A histidine lies near a run of leucines on a helix of this target, a nucleotidyltransferase domain-containing protein from Bacillales. The binder is a nanobody whose CDR2 and CDR3 loops meet that helix and its surroundings. All structures and binding effects described here are computed, not measured.

Target sequence: MITLLRGSVNNLKKENVLYSNLDFYLFGSLLYTNSPNDIDLIIVYNKDKISIQDILLLRKHLYCSFFNEFKITLDITLLTKQEEKSLNFIQTEKAISLL

Starting nanobody: QVQLVETGGGSVQAGDSLTLSCAASERTFSDYAMGWYRQVPGKEREPVAALLGIGGSTNYADSVEGRFTISRDNAKNTMYLRMSSLKPEDTAVYYCAASEYYYSPARYKYWGQGTQVTVSS

Predicted starting complex, target first:
Amino acid sequence: MITLLRGSVNNLKKENVLYSNLDFYLFGSLLYTNSPNDIDLIIVYNKDKISIQDILLLRKHLYCSFFNEFKITLDITLLTKQEEKSLNFIQTEKAISLL
Amino acid sequence: QVQLVETGGGSVQAGDSLTLSCAASERTFSDYAMGWYRQVPGKEREPVAALLGIGGSTNYADSVEGRFTISRDNAKNTMYLRMSSLKPEDTAVYYCAASEYYYSPARYKYWGQGTQVTVSS
């Protein structure tokens, strides 16, 4: 599962400059069980490079794309770089980088 | 079917500016994701700039950020790439691309035939 997710993120980043400004992290039960219902992702984005309207539409597209292609249900948390810095969510949740 | 036609390529000297245009033959692209790509012979096509439909977000490859500007005129069905401070390494065939959907992270459906940009030192 993790290898599949990393491969998918790497392909996105290679094919569209939009994704090169996003950081993807995996957290939640997938790190500790083989049978999660949902895959928990964090996307950290720069609000100066992508608007909230566009990042919300991108989240919807990623959810649909992964479900249609892999039958994977994503639960995507969006954080700006400033929000992550303030919340320290990645460290607190022991999230791992996908890229 | 949508046809994309690039114009505005040519030969210029390092430091010059050049603006590429990408005209669409049909339909308004106000909600489509669009982008510019470039290809040097013998290398894979690489992304240069992207413009998203609804929010109008723009993103650039590191090698061109600060020098290139992507924009769109929806009334004219035309996307632009304004290239300033051109360098010899910007020499390539430039392609415009558009998605059929708002966001297509893996694939653009429509591609132009390309326009040559040559930058001499």

Numbering is sequential along each chain, not by an antibody scheme. Each variant is compared with the baseline, the best design so far.

## Two arginines in CDR2

What do Gly55Arg and Asn59Arg do together? Gly55's backbone hydrogen-bonds to the target's Asp54, while Asn59 lies against its Val17 and Leu18 and bonds to Asn21 and the Lys49 backbone. The pair is predicted to impair binding. No reliable pose emerges; either long, charged side chain may be hard to accommodate.

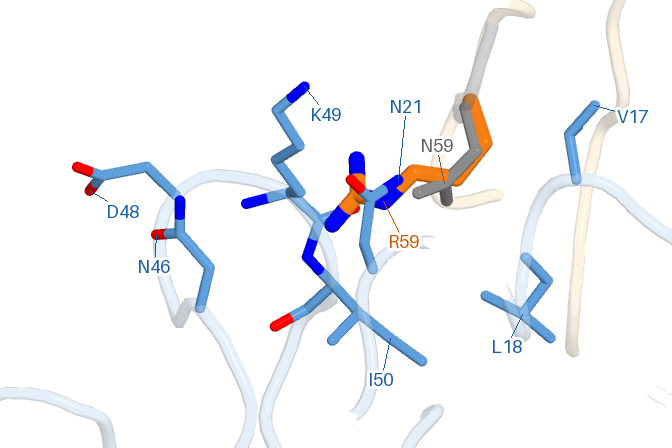
Asn59Arg, overlaid on the earlier pose near Val17, Leu18 and Asn21, with the old side chain gray, the new orange and target residues blue. Here and below, any dashes link polar atoms that lie close in one sampled model; some don't hold up in repeat predictions, and the text doesn't count them.

## Proline at 55

How does Gly55Pro fare, given that glycine's backbone bond to the target's Asp54? Predicted binding is reduced, and the model cannot place the nanobody confidently. Proline lacks a backbone NH and restricts the turn, either of which could disrupt that bond.

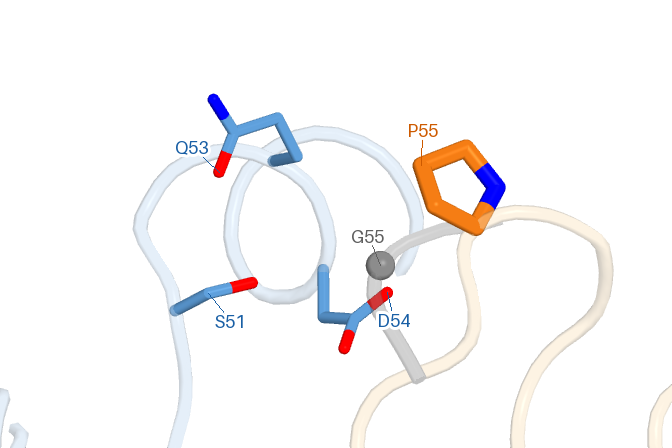
Gly55Pro beside the target's Ser51, Gln53 and Asp54.

## Positions 59 and 104

What about Asn59Ile with Ser104Pro? Asn59 makes both packing and polar contacts, whereas Ser104 only grazes the target's His61. This variant is expected to be a stronger binder and becomes the baseline.

Ile59 packs against the target's Val17, Leu18, Asn21 and Ile50. Pro104 meets its Asn16 and Leu18 and makes a backbone bond to Tyr19. Added nonpolar contact probably helps, though neither substitution can be credited alone.

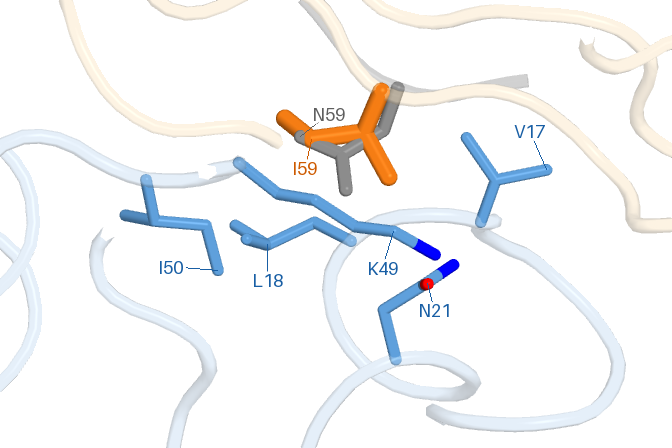
Asn59Ile among the target's Val17, Leu18, Asn21 and Ile50.

## Valine at 57

What follows from Ser57Val, where the serine hydrogen-bonds to the target's Ser51 and Asp54 and also engages Asp54 through its backbone? The variant is far less likely to bind, by the model, and has no dependable pose. Valine removes the hydroxyl and adds branching, probably breaking a close-fitting polar network.

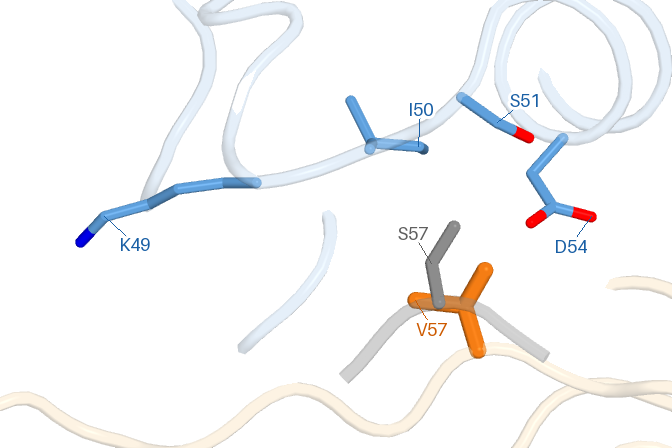
Ser57Val near the target's Ser51 and Asp54.

## Substitutions in both loops

How do Leu52Val, Gly55Asn, Pro104Leu and Ala106Asn combine? On the target, Leu52 touches Leu18 and Asp54, Gly55 bonds to Asp54, Pro104 contacts Asn16, Leu18 and Tyr19, and Ala106 brushes Asn11, Leu12 and Glu15. Predicted binding is greatly reduced. With no trustworthy pose, the cause cannot be assigned.

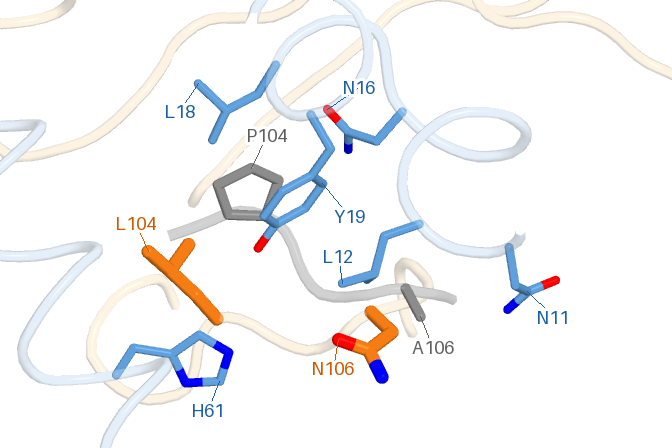
Pro104Leu and Ala106Asn, overlaid on the earlier pose near the target's Leu12, Asn16, Leu18 and Tyr19.

## Lysine at 107

Does Arg107Lys matter when the arginine has no steady partner on the target? Predicted binding is essentially unchanged, and the baseline stays. Lysine finds no partner either, which probably explains the indifference.

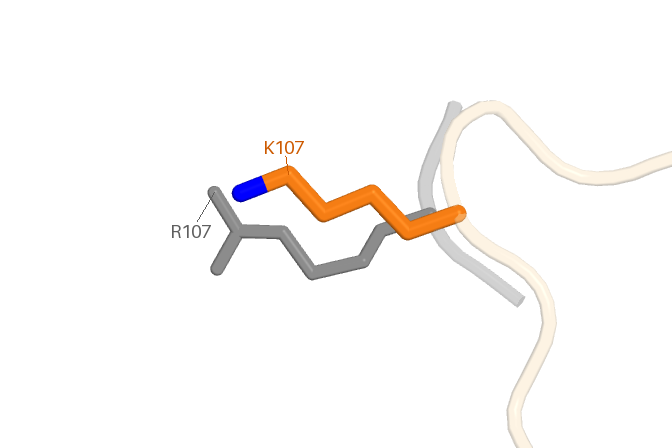
Arg107Lys, with no target residue close enough to draw.

## Position 58 and CDR3

What happens with Thr58Arg, Tyr102Asp, Pro105Trp and Ala106Leu? Tyr102 rests on the target's Leu57; the other three make only glancing contacts. The set is predicted to improve binding greatly, and all four are carried forward.

Trp105 packs against the target's Leu12, Leu62, Ser65, Phe66, Glu69 and Phe70, bonding to Glu69 and, through its backbone, to Tyr19, His61 and Ser65. Leu106 covers the target's Leu58 and His61, with backbone bonds to Asn16 and His61. The nanobody's Tyr101 now reaches the target's Leu57 and His61, while Arg58 and Asp102 hardly engage. Filling this largely hydrophobic surface is the likely benefit, although no substitution is isolated.

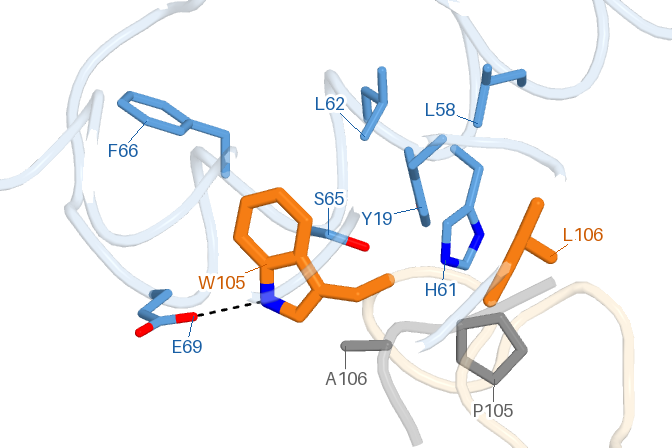
Pro105Trp and Ala106Leu near the target's Tyr19, Leu58, His61 and Leu62, with the old binder overlaid on the new pose.

## Positions 55 and 107

What do Gly55Lys and Arg107Ser do? Gly55 bonds to the target's Asp54, and in this baseline Arg107 forms a salt bridge with its Glu15. A weaker binder is expected. Lys55 leans on the target's Gln53, but the backbone bonds from 55 and 56 to Asp54 vanish, as does the salt bridge. Either loss could be responsible.

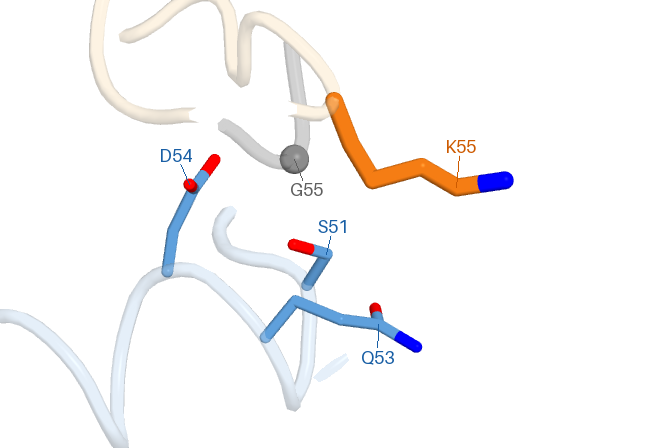
Gly55Lys beside the target's Ser51, Gln53 and Asp54.

## Asparagines and aromatics

How does the nanobody take Gly53Asn, Gly55Tyr, Pro104Asn and Leu106Phe? Gly53 has no steady contact and Pro104 now has little; Gly55 holds the target's Asp54, and Leu106 its Asn16, Leu58 and His61. The combination is predicted to impair binding severely.

Phe106 packs on the target's Tyr19 and His61 without leucine's backbone bonds, and neither asparagine gains a hold. Positions 55 and 56 again release the target's Asp54, suggesting a disturbed CDR2 turn.

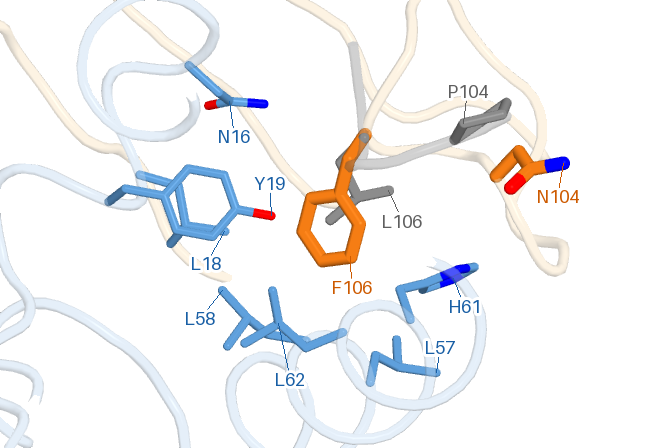
Leu106Phe and Pro104Asn near the target's Asn16, Tyr19, Leu58 and His61.

## Positions 50 and 106

And Ala50Leu with Leu106Phe? Ala50 skims the target's Asn16 and Val17, while Leu106 bonds to Asn16 and His61 and packs on Leu58 and His61. Predicted binding stays about level, so neither is kept.

Phe106 retains those contacts and adds the target's Leu18 and Leu57. Leu50 reaches its Val17 and Leu18, but the nanobody's Leu52 loses Leu18, so gains and losses may cancel. Phenylalanine appears tolerable at 106 in this setting.

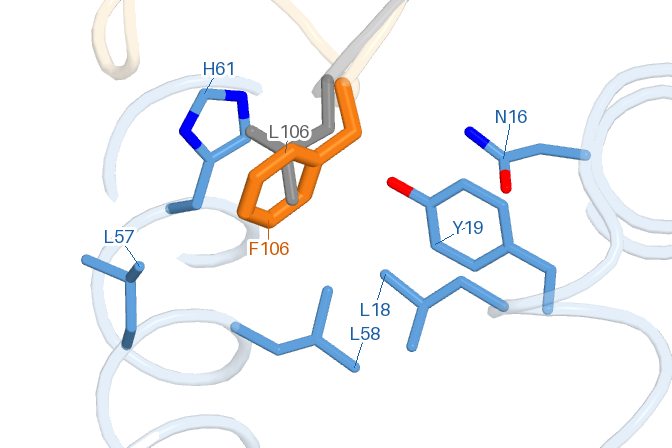
Leu106Phe among the target's Leu18, Leu57, Leu58 and His61.

## Positions 57 and 101

What comes of Ser57Asn and Tyr101Asn? Ser57 bonds to the target's Ser51 and Asp54; Tyr101 packs on its Leu57 and makes a backbone bond to His61. By the model, binding becomes much less likely. The pose shifts, and both asparagines lose nearly all contact. Polarity alone may not replace serine's fit, though the missing tyrosine could also be responsible.

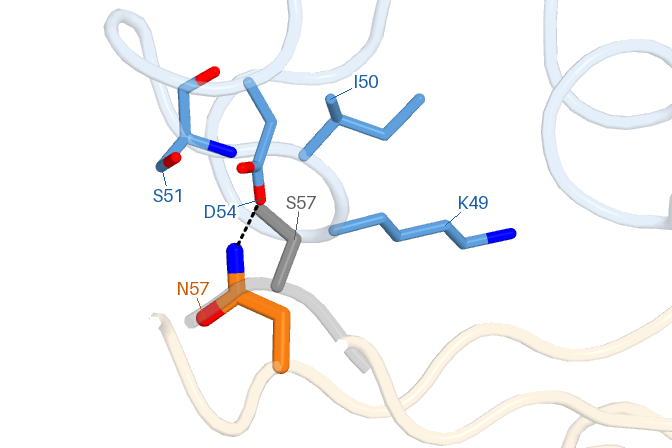
Ser57Asn near the target's Lys49, Ile50, Ser51 and Asp54.

## Positions 56 and 105

What is the effect of Gly56Arg with Trp105Gly? Gly56's backbone bonds to the target's Asp54, and Trp105 spans the patch around its Leu12 and Leu62. Predicted binding falls sharply. Arg56 scarcely reaches Asp54, and Gly105 only grazes the target's Tyr19 and His61. Both the lost bond and the vacated patch plausibly contribute.

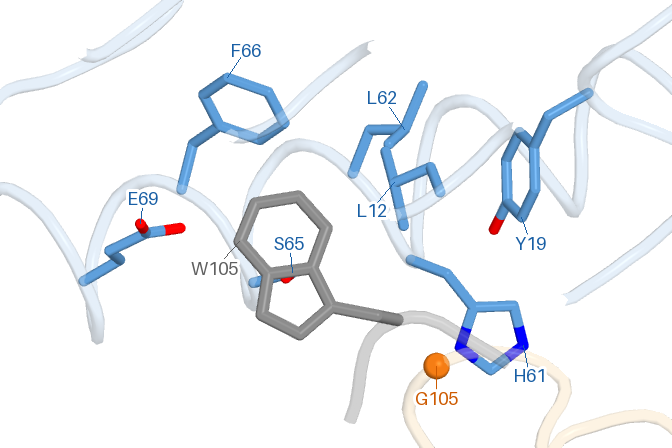
Trp105Gly near the target's Leu12, Tyr19, His61 and Leu62.

## Along CDR3

How do Tyr103Trp, Pro104Arg, Arg107Leu and Tyr108Gly fare? Tyr103's backbone bonds to the target's His61 and Arg107 pairs with its Glu15; Pro104 and Tyr108 touch lightly. The variant is expected to be a far weaker binder. No convincing pose remains to show why, though the loop's shape may have changed.

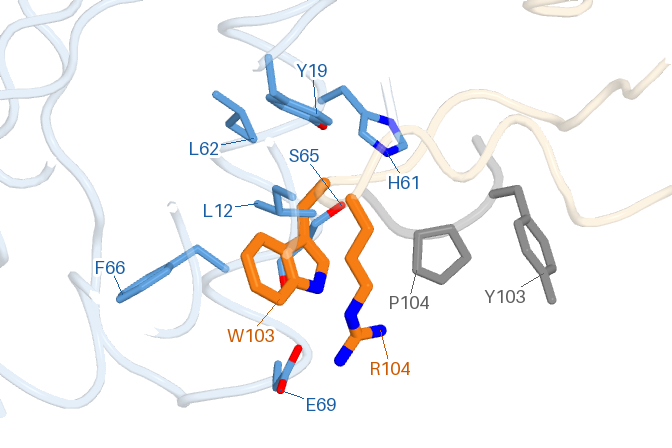
Tyr103Trp and Pro104Arg, overlaid on the earlier pose near the target's Tyr19, His61 and Ser65.

## Position 107 revisited

What does Arg107Lys do now that the arginine pairs with the target's Glu15? This time it is predicted to impair binding strongly. Lysine hardly reaches Glu15, and hydrogen bonds from Tyr101 and Trp105 to the target's His61, Ser65 and Glu69 disappear. Arginine's longer reach probably steadies this CDR3 arrangement. A substitution's effect can depend on its neighbours.

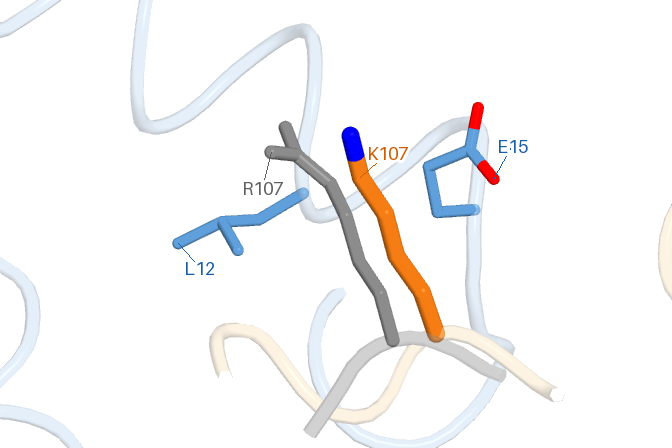
Arg107Lys near the target's Leu12 and Glu15.

## Leucine at 105

What about Trp105Leu, at a residue whose contacts stretch from the target's Leu12 to its Phe70? Predicted binding is improved, making this the new baseline.

Leu105 packs on the target's Leu12, His61, Leu62 and Ser65 and keeps backbone bonds to Tyr19 and His61. The nanobody's Ala50 and Leu106 gain the target's Leu18, and Tyr60 bonds to its Asn21, although other contacts go. The smaller hydrophobe may let the whole interface seat better.

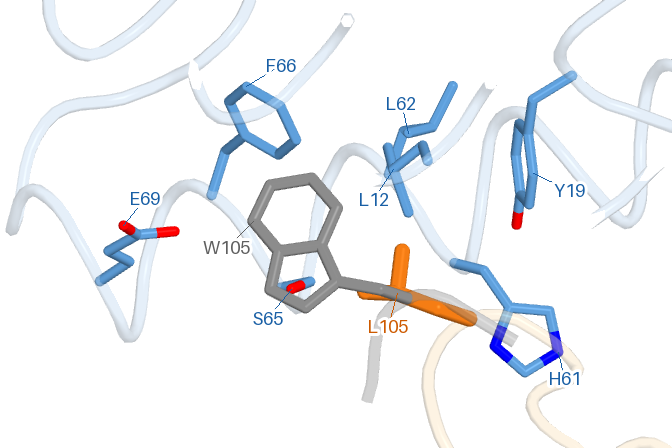
Trp105Leu among the target's Leu12, Tyr19, His61, Leu62 and Ser65.

## CDR2 and position 106

What results from Leu52Met, Gly55Tyr, Ser57Ile and Leu106Asp? The first three positions all contact the target's Asp54, while Leu106 lies among its Leu18, Leu57, Leu58 and His61. A much weaker binder is predicted, with no credible pose. Removing serine's hydroxyl, altering the turn and placing a charge among leucines are all plausible causes.

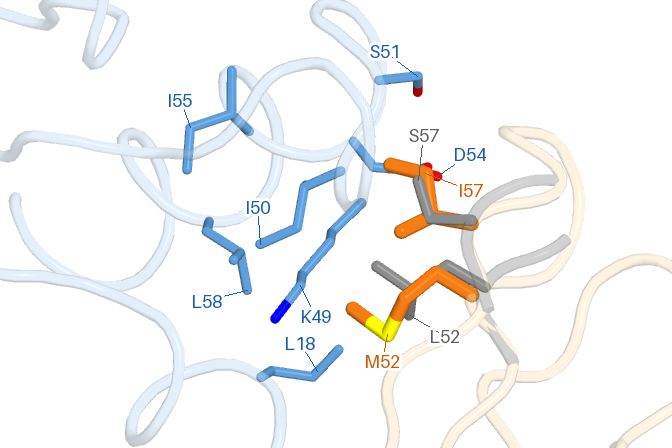
Ser57Ile and Leu52Met, overlaid on the earlier pose near the target's Leu18, Ser51 and Asp54.

## Glutamine at 105

How does Leu105Gln behave where leucine packs on the target's Leu12, His61, Leu62 and Ser65? Predicted binding is greatly reduced. Gln105 keeps only a backbone bond to His61, and the nanobody's Ser57 and Tyr60 each lose a hydrogen bond. Glutamine is similar in size, so its polarity probably suits this patch poorly.

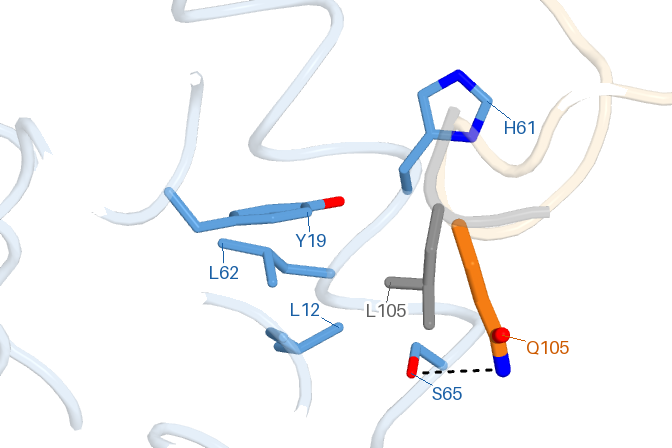
Leu105Gln near the target's Leu12, His61 and Leu62.

## What this target wants

The best design carries Thr58Arg, Asn59Ile, Tyr102Asp, Ser104Pro, Pro105Leu and Ala106Leu. Its modelled interface is confident, and it is predicted to bind far better than the starting nanobody.

Its sequence is: QVQLVETGGGSVQAGDSLTLSCAASERTFSDYAMGWYRQVPGKEREPVAALLGIGGSRIYADSVEGRFTISRDNAKNTMYLRMSSLKPEDTAVYYCAASEYDYPLLRYKYWGQGTQVTVSS

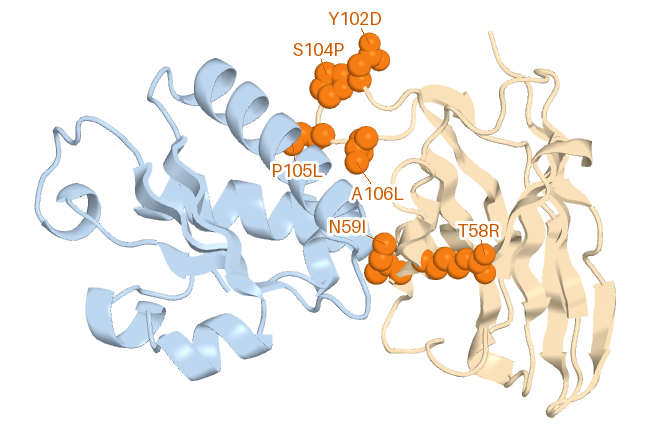
The final complex, with the target pale blue, the binder pale orange and side chains that differ from the start as orange spheres.

The predictions favor a compact CDR2 turn, with Gly55, Gly56 and Ser57 bonding to the target's Asp54 and the serine also holding its Ser51. Nearby, Leu52 and Ile59 cover the surface around the target's Leu18. In CDR3, they favor hydrophobes at 105, facing the target's Leu12 and Leu62, and at 106, facing its Leu58 and His61. Leucine outdoes tryptophan at 105, while 106 appears to accept leucine or phenylalanine. Tyr101 adds contact with the target's Leu57 and His61, and Arg107 pairs with its Glu15. From the framework, Tyr37, Pro47, Tyr60 and Glu65 complete the interface.

The predictions argue against replacing Gly55 or Ser57, putting a polar or tiny residue at 105, and shortening Arg107 once it has a partner. Charge at 106 and bulk at 56 also look unfavorable, though both were tested only alongside other substitutions.